# Computed substitutions in a nanobody against a helix-turn-helix domain protein

The target is a DNA-binding, helix-turn-helix domain containing protein known from metagenomes; the sequence shown may be a single domain of it.

Target sequence: MTDEVKITRQRGGNHHPLSVRLFILEHLESVGEDYIASMHRAFKDALDRVALEKGRRRRYHKPRYHSFEVKVNMLAREGLVEFTGREEESDRHQFDNWPVKPLRRYYRLK

Starting nanobody: QVQLVESGGGLVQAGGSLRLSCAASGSITSFRMMGWYRQAPGKQRELVAAIIGRGSILYADSVKGRFTLSRDNAKNTVYLQMNSLKPEDTAVYYCNVEDFEQYWGQGTQVTVSS

The predicted pose of the binder on its target:
Amino acid sequence: MTDEVKITRQRGGNHHPLSVRLFILEHLESVGEDYIASMHRAFKDALDRVALEKGRRRRYHKPRYHSFEVKVNMLAREGLVEFTGREEESDRHQFDNWPVKPLRRYYRLK
Amino acid sequence: QVQLVESGGGLVQAGGSLRLSCAASGSITSFRMMGWYRQAPGKQRELVAAIIGRGSILYADSVKGRFTLSRDNAKNTVYLQMNSLKPEDTAVYYCNVEDFEQYWGQGTQVTVSS
């Protein structure tokens, strides 16, 4: 039985046209699993598509990799996504010898 | 402006059931995520259940098999059927909806006594 009507608004303080949080969730819903660098590239591409659709001459500012990674980790702490256990070596960096290849760690909706 | 109408909380004996509902209305006609979080005294708010995007439903491990989230898209309403309740389920349950921003209900108390 409804005992009260409640009006609540929480502002995220984000002026970007796309929510990183919702993008990650909906992306993983669509593709099943993915690793952070791949999701980050997909988000940046989605921002460019939104700019084109809105007729903007300039691209939106894109989050850095680490900022994006923090969002994935927050979603994992919330129990919305999880590490699948799958790891792969990434491709070698093109021109500089990076001493260790980064690992691709795959996440999915929990 | 978005309005959330929560209902269904209360006091119940262990093993009992409650059904929570949350209707969202206002200047947003559809939400990309809707669901419930809960917070027990002295603990962090935690996910209980949420429906996202195309209809995938996510549950906290502690409630799987006992709680069922459902959505009436025509009414922008989600329902949380809570069965086999345990004292550990005692908490304030918050409706959460999200489009670009998150919106939170004021919360409804669920108390499960032994």

Structures and rankings alike are computed in silico, from a model's own judgement of the interface, and nothing here is measured.

## Leucine 58 to valine, glutamate 98 to arginine

Residues are numbered sequentially along each chain. The starting nanobody is the first incumbent, the design each mutant must beat. Its Leu58, in CDR2, rests against the target's Leu80 and Leu109. Its Glu98, in CDR3, forms a salt bridge with the target's Arg21 and also contacts the target's Leu22. This mutant shortens the first side chain and reverses the charge of the second.

The mutant is predicted to rank far lower, and the incumbent stays. The model settles on no reliable placement, so the new contacts cannot be read. A likely contributor is charge: an arginine at 98 would face the target's Arg21 with repulsion instead of attraction. The share due to Val58 remains unknown.

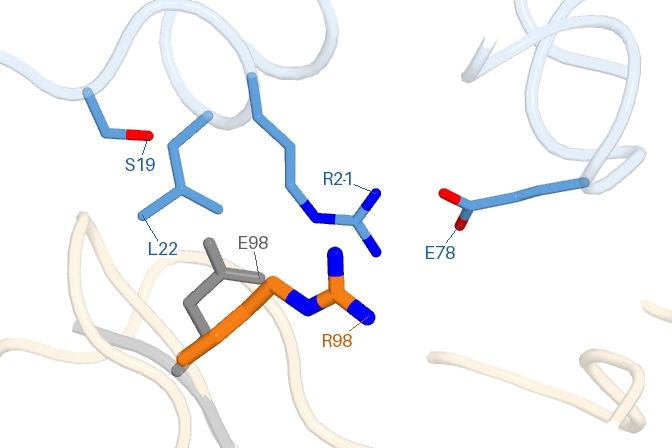
Close-up of glutamate 98 to arginine, with the mutant laid onto the earlier design's pose and the old side chain gray, the new one orange and the target's Ser19, Arg21, Leu22 and Glu78 blue. Only one of the repeated predictions is pictured each time, with dashes for its possible hydrogen bonds; the text goes by what most predictions agree on, which may be fewer bonds.

## Serine 56 to threonine, phenylalanine 100 to leucine

Ser56, in CDR2, holds the target's Glu29 through hydrogen bonds from both its backbone and its side chain, and lies against it. Phe100, in CDR3, contacts the target's Asn14 and Leu18. One substitution adds a methyl group while keeping the hydroxyl; the other replaces an aromatic ring with a smaller nonpolar chain.

This mutant ranks higher and becomes the incumbent. Thr56 keeps every contact with Glu29, while Leu100 keeps Leu18 and gives up Asn14, in a binding pose that shifts. Threonine plausibly suits the site because it retains the hydroxyl. The contacts do not show which substitution brings the gain.

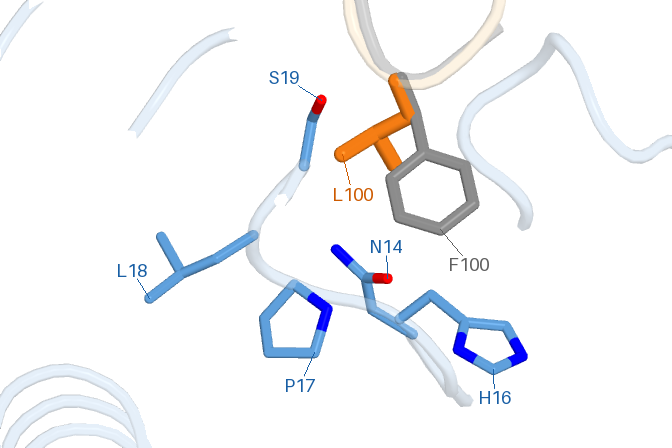
Close-up of phenylalanine 100 to leucine, with the old binder laid onto the new pose, beside the target's Asn14, His16, Pro17, Leu18 and Ser19.

## Glutamate 101 to leucine

Glu101 sits in CDR3 and makes only slight contact with the target's Ile7. Leucine removes its negative charge and offers a nonpolar side chain instead.

The mutant ranks level with the incumbent, which is kept. Leu101 grazes the target's Ile7 and Arg9, still lightly. With so little contact before or after, the position probably carries little of the predicted binding.

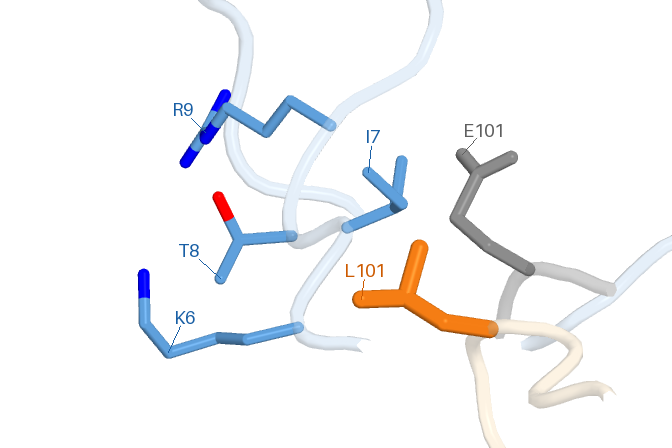
Close-up of glutamate 101 to leucine, near the target's Lys6, Ile7, Thr8 and Arg9.

## Isoleucine 28 to tryptophan, isoleucine 52 to tryptophan, leucine 100 to methionine, glutamate 101 to glutamine

Ile28, in CDR1, has no steady contact with the target. Ile52, in CDR2, lies against the target's Leu25, Glu29 and Leu109. In CDR3, Leu100 touches the target's Leu18 and Glu101 brushes its Ile7. The four substitutions enlarge two nonpolar residues, exchange a third, and neutralize an acid.

Far lower is where this mutant ranks, and the incumbent remains. Trp52 keeps Leu25 and Leu109 but loses Glu29. The backbone hydrogen bonds from the binder's Arg54 and Thr56 to Glu29 disappear, as does Thr56's packing there. Met100 reaches the target's Pro17 as well as Leu18, the binder's Met33 gains Leu25, Trp28 still touches nothing steadily, and Gln101 loses its light contact. Tryptophan's bulk at 52 may disturb the neighboring CDR2 contacts, though four changes arrive together.

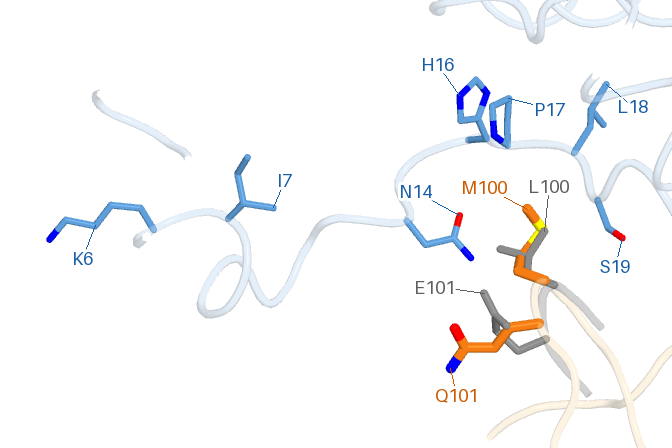
Close-up of leucine 100 to methionine and glutamate 101 to glutamine, with the target's Lys6, Ile7, Asn14, His16, Pro17, Leu18 and Ser19.

## Arginine 32 to serine, isoleucine 52 to proline, leucine 100 to proline, glutamate 101 to aspartate

Arg32, in CDR1, contacts the target's Leu22 and forms a salt bridge with its Glu26. Ile52 again covers Leu25, Glu29 and Leu109, Leu100 meets Leu18, and Glu101 lightly touches Ile7. This mutant removes the arginine's charge, places prolines at 52 and 100, and shortens the acid at 101.

The mutant ranks far lower and is set aside. No trustworthy pose emerges, so none of the new residues can be assigned contacts. Serine carries no charge to pair with Glu26, which may contribute, but the trial cannot separate that loss from the other three changes.

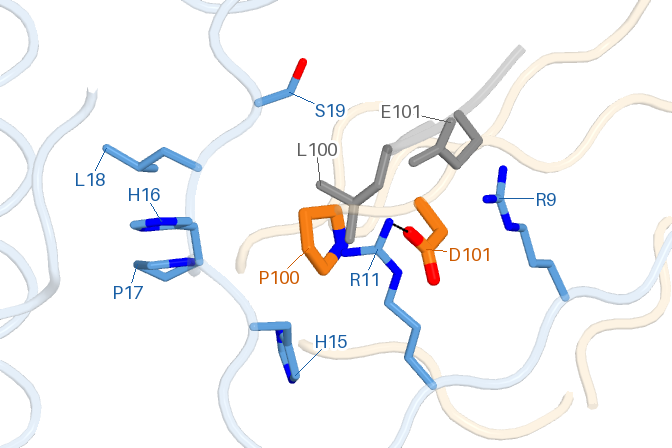
Close-up of leucine 100 to proline and glutamate 101 to aspartate, with the target's Arg9, Arg11, His15, His16, Pro17, Leu18 and Ser19.

## Isoleucine 28 to leucine, aspartate 99 to asparagine, leucine 100 to glutamine, tyrosine 103 to lysine

Ile28 makes no steady target contact. The other three positions lie in CDR3: Asp99 grazes the target's Ser19 and Leu22, Leu100 rests on its Leu18, and Tyr103 on its Ile7. The mutant keeps 28 nonpolar, neutralizes 99, makes 100 polar and replaces an aromatic ring with a positive charge at 103.

Its rank matches the incumbent's, so nothing is carried forward. Leu28 remains without contact, Asn99 touches only Leu22, Gln100 skims Ser19, and Lys103 has no steady contact. Contacts are lost without a change in rank, which suggests that this part of CDR3 contributes modestly, though opposing effects could also cancel.

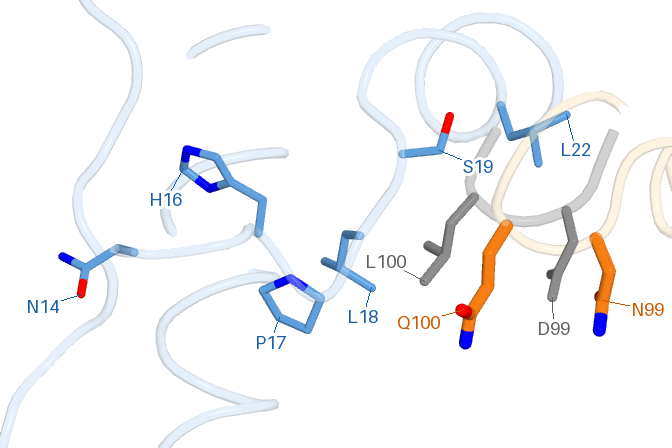
Close-up of leucine 100 to glutamine and aspartate 99 to asparagine, near the target's Asn14, His16, Pro17, Leu18, Ser19 and Leu22.

## Methionine 33 to isoleucine, leucine 100 to threonine

Met33, in CDR1, contacts the target's Leu22 and Leu80, while Leu100 still meets Leu18. Isoleucine offers a branched nonpolar side chain; threonine is smaller and partly polar.

The mutant is predicted to rank lower, leaving the incumbent in place. The pose shifts, Ile33 keeps Leu22 but not Leu80, and Thr100 only grazes the target's Pro17 and Leu22. The combined loss of nonpolar contact may explain the result, without singling out either substitution.

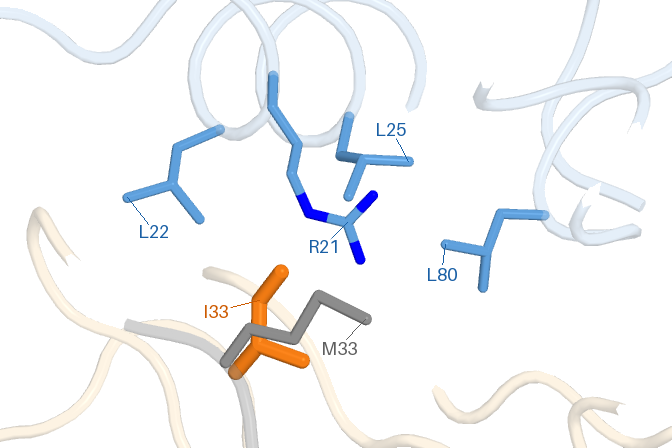
Close-up of methionine 33 to isoleucine, with the target's Arg21, Leu22, Leu25 and Leu80.

## Serine 27 to leucine, leucine 58 to histidine, glutamate 98 to serine, leucine 100 to glutamate

Ser27, in CDR1, has no steady target contact. Leu58 lies on Leu80 and Leu109, Glu98 pairs with Arg21 and touches Leu22, and Leu100 rests on Leu18. The substitutions make 27 nonpolar, 58 polar, 98 uncharged and 100 negatively charged.

Once more the rank falls far below the incumbent's. In a shifted pose, the side chain of His58 hydrogen-bonds to the backbone of the target's Gly79 and still meets Leu80, but Leu109 is lost. Ser98 keeps Leu22 without the salt bridge, and Glu100 hydrogen-bonds to the backbone of Ser19. Leu27 stays free, while the binder's Ile52 loses Glu29 and Leu109. The new hydrogen bonds probably do not repay the lost charge pairing and nonpolar contact.

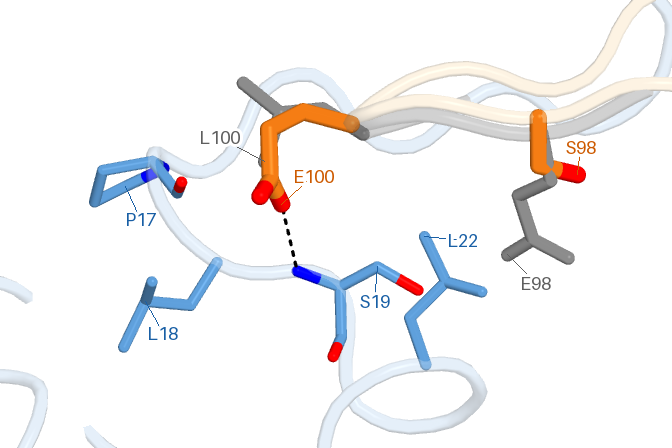
Close-up of leucine 100 to glutamate and glutamate 98 to serine, with the old binder laid onto the new pose, beside the target's Pro17, Leu18, Ser19 and Leu22.

## Glutamine 102 to arginine

Gln102, in CDR3, barely reaches the target's Arg21. Arginine replaces an uncharged polar side chain with a longer, positively charged one.

The mutant ranks higher and is the new incumbent. Arg102 forms a salt bridge with the target's Glu78 and lies against Arg21, even though the two arginines carry like charges. The binder's Tyr37 also gains contact with Glu78. Here a single substitution accounts for the gain, and attraction to Glu78 plausibly outweighs repulsion from Arg21.

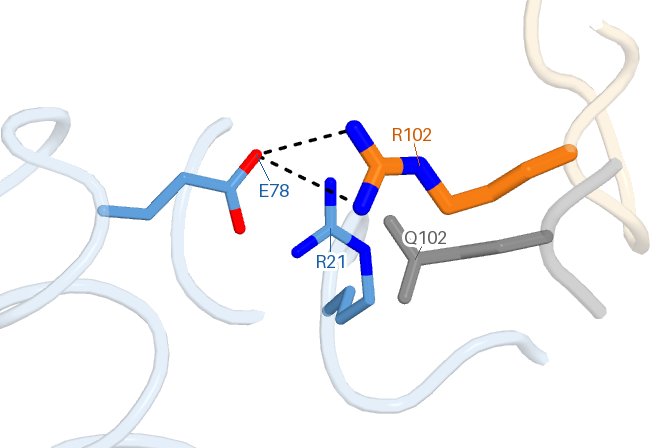
Close-up of glutamine 102 to arginine, with the target's Arg21 and Glu78.

## Methionine 33 to leucine, glycine 53 to serine, leucine 58 to isoleucine, leucine 100 to proline

Met33 contacts Leu22 and Leu80. Gly53, in CDR2, only grazes the target's Glu26 and Glu29, Leu58 covers Leu80 and Leu109, and Leu100 touches Leu18. The mutant keeps 33 and 58 nonpolar, gives 53 a hydroxyl and places a proline at 100.

This mutant ranks higher, and all four substitutions are carried forward. Ser53 hydrogen-bonds to Glu26 and packs there, while Ile58 meets Leu80, Leu109 and Lys110. Leu33 makes only light contact with Arg21, Leu22 and Leu25, as does Pro100 with Ser19 and Leu22. Elsewhere in the binder, Leu47 gains Gly79, Thr56 gains Leu109, and Asp61 forms a salt bridge with Lys110. Added polar and nonpolar contacts in CDR2 may help, but the gain belongs to the group.

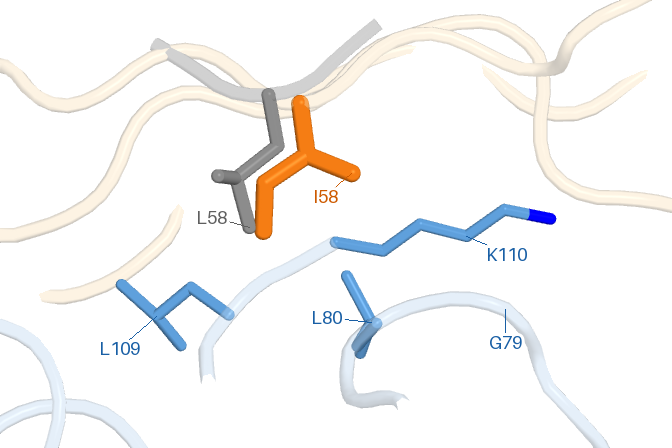
Close-up of leucine 58 to isoleucine, with the target's Gly79, Leu80, Leu109 and Lys110.

## Isoleucine 52 to leucine

Ile52 touches the target's Leu25, Glu29 and Leu109. Leucine has the same size and nonpolar character, with its branch placed differently.

The two designs rank level, and the incumbent stays. Leu52 retains all three contacts, although the neighboring Ser53 loses both its hydrogen bond to Glu26 and its packing there. Similar size and polarity probably make leucine an acceptable replacement.

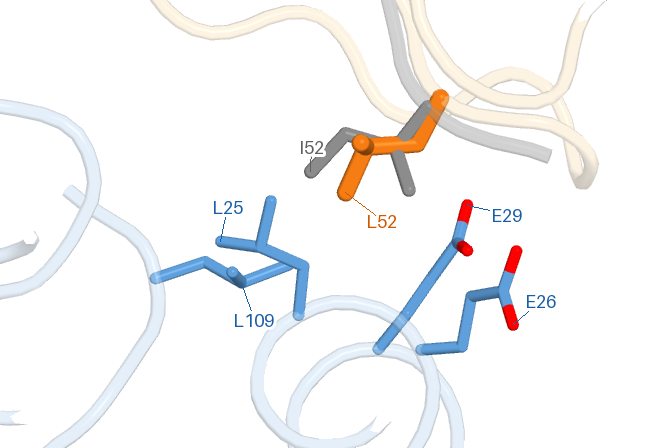
Close-up of isoleucine 52 to leucine, with the target's Leu25, Glu26, Glu29 and Leu109.

## Leucine 33 to isoleucine, proline 100 to alanine

Leu33 lightly touches Arg21, Leu22 and Leu25, and Pro100 grazes Ser19 and Leu22. Both replacements are nonpolar, with alanine the smaller at 100.

No change in rank follows, and neither substitution is kept. The pose shifts; Ile33 settles more firmly on Leu22, Ala100 brushes the same residue, and the binder's Glu98 adds packing against Arg21. Preserved nonpolar character may be enough at both positions.

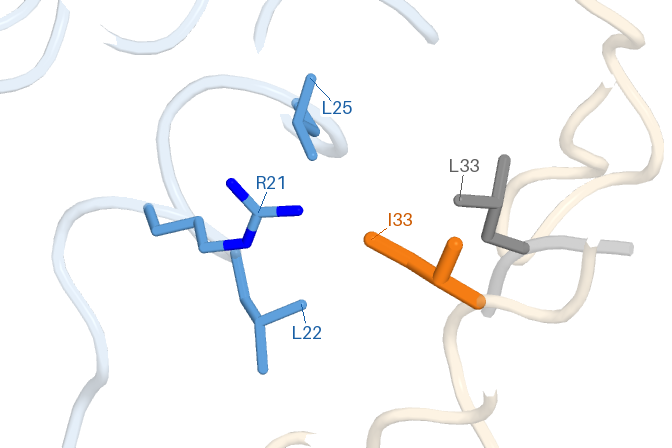
Close-up of leucine 33 to isoleucine, with the target's Arg21, Leu22 and Leu25.

## Arginine 54 to glycine

Arg54, in CDR2, gives a backbone hydrogen bond to the target's Glu29 and packs against it. Glycine removes the entire side chain.

The mutant and the incumbent rank alike, so Arg54 stays. Gly54 keeps the backbone hydrogen bond but not the packing. The binder's Leu33 gains Leu25, and Ser53 loses its packing on Glu26. The surviving bond needs no side chain, which may be why the loss of arginine is tolerated.

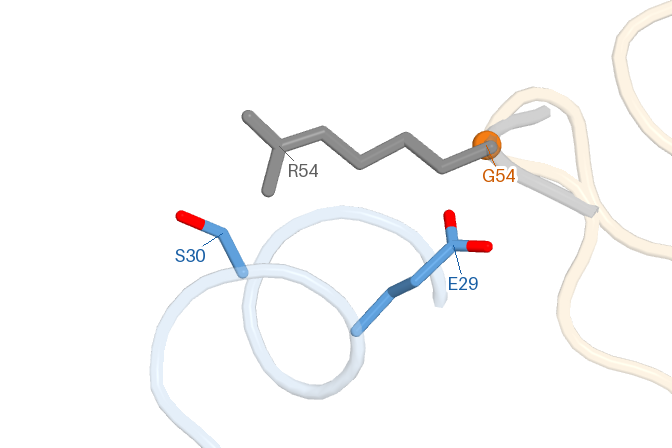
Close-up of arginine 54 to glycine, with the target's Glu29 and Ser30.

## Methionine 34 to leucine

Met34 belongs to CDR1 but has no steady contact with the target. Leucine is also nonpolar.

The mutant ranks the same as the incumbent, which is retained. Leu34 likewise makes no steady contact. Around the target's Arg21, the binder's Glu98 gains packing while Arg102 loses it. A similar side chain away from the target would be expected to matter little.

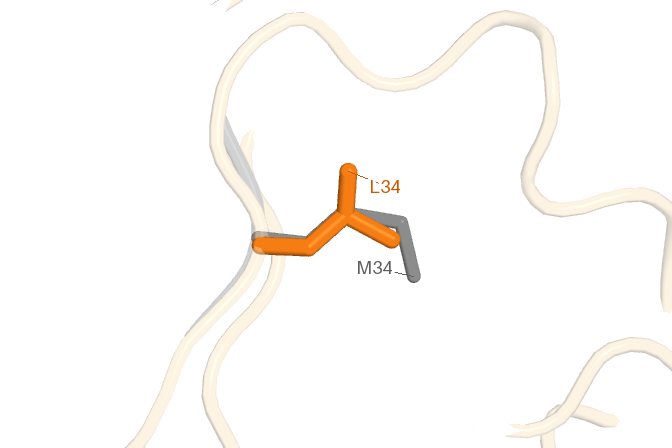
Close-up of methionine 34 to leucine, with no target residue close enough to be drawn.

## Serine 53 to histidine, arginine 102 to lysine

Ser53 hydrogen-bonds to and packs against Glu26. Arg102 forms the salt bridge with Glu78 and lies against the like-charged Arg21. Histidine brings a ring to 53; lysine keeps the positive charge at 102.

Neither design ranks above the other, and the incumbent holds. His53 still packs on Glu26 without the hydrogen bond, while Lys102 remains near Arg21 but loses the salt bridge. The pose shifts, and the binder's Leu33 now packs on Leu22 and Leu25. That added nonpolar contact may offset the losses.

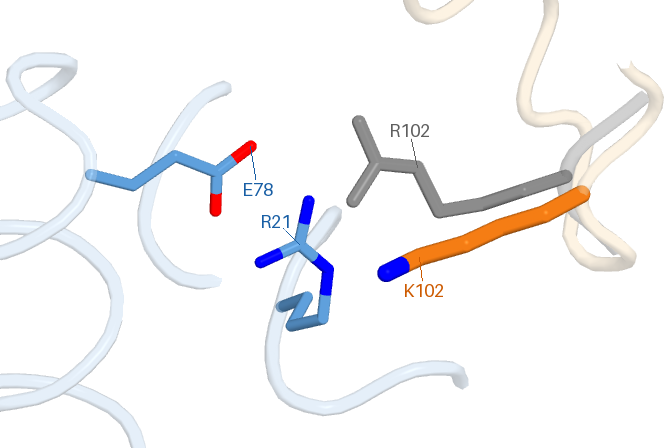
Close-up of arginine 102 to lysine, with the target's Arg21 and Glu78.

## Phenylalanine 31 to tyrosine, isoleucine 52 to leucine, proline 100 to tyrosine, arginine 102 to glutamine

Phe31, in CDR1, makes no steady target contact. Ile52 covers Leu25, Glu29 and Leu109, Pro100 grazes Ser19 and Leu22, and Arg102 pairs with Glu78 beside Arg21. The mutant adds a hydroxyl at 31, keeps 52 nonpolar, puts an aromatic residue at 100 and removes the charge at 102.

The result is level, and the incumbent is unchanged. Tyr31 remains without contact, Leu52 keeps its three partners, and Tyr100 packs on Leu18 and Ser19. Gln102 only skims Arg21, while Glu98 gains packing there. Ser53 loses Glu26, and the backbone hydrogen bond from the binder's Gly55 to Glu29 disappears. Tyr100's larger contact may compensate for some of these losses.

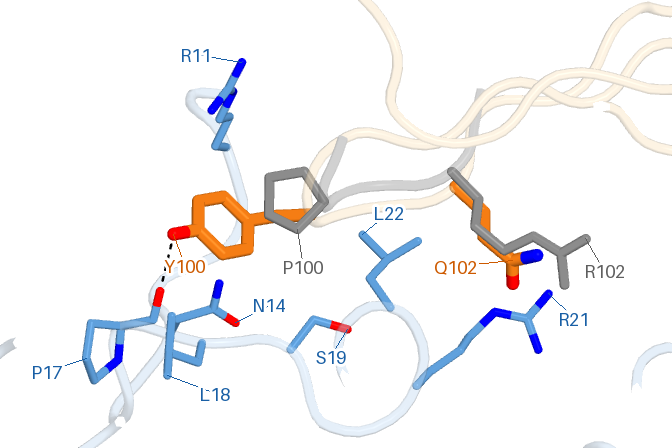
Close-up of proline 100 to tyrosine and arginine 102 to glutamine, with the target's Arg11, Asn14, Pro17, Leu18, Ser19, Arg21 and Leu22.

## The overall best design

The best design is the mutant that introduces Leu33, Ser53, Ile58 and Pro100, on top of the earlier Thr56 and Arg102. It is predicted to rank far higher than the starting nanobody, with a confidently modelled interface.

Final nanobody: QVQLVESGGGLVQAGGSLRLSCAASGSITSFRLMGWYRQAPGKQRELVAAIISRGTIIYADSVKGRFTLSRDNAKNTVYLQMNSLKPEDTAVYYCNVEDPERYWGQGTQVTVSS

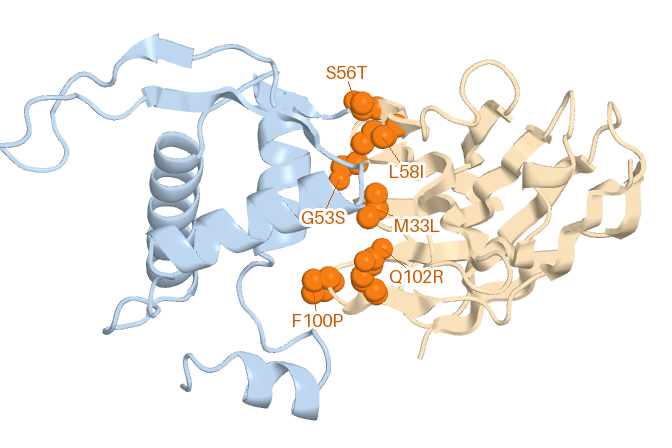
The whole final complex, with the target pale blue, the binder pale orange, and the side chains that differ from the start shown as orange spheres.

## What this target wants from a binder

The predictions favor a binder that matches the target's charges around a nonpolar center. Position 98 appears to want glutamate, facing Arg21: both mutants that replace it rank far lower, though each also changes 58. Arginine at 102 gains rank on its own by reaching Glu78, yet lysine and glutamine later hold level alongside other changes, so it is helpful rather than indispensable. Arg32 pairs with Glu26 and is worth keeping, although its only replacement comes in a mutant with three other changes.

Position 52 favors isoleucine or leucine against Leu25 and Leu109; tryptophan and proline appear only in mutants that rank far lower. Position 58 likewise seems to favor a nonpolar side chain, with isoleucine in the best design, while 33 accepts leucine or isoleucine. At 56, serine or threonine can hold Glu29. Serine at 53 can reach Glu26, but its contact comes and goes without a change in rank.

Positions 54, 100 and 101 look more permissive, and 100 accepts quite different side chains depending on their company. The clearest things to avoid are a positive charge at 98 and bulk or proline at 52, with the caution that none of these is tested alone.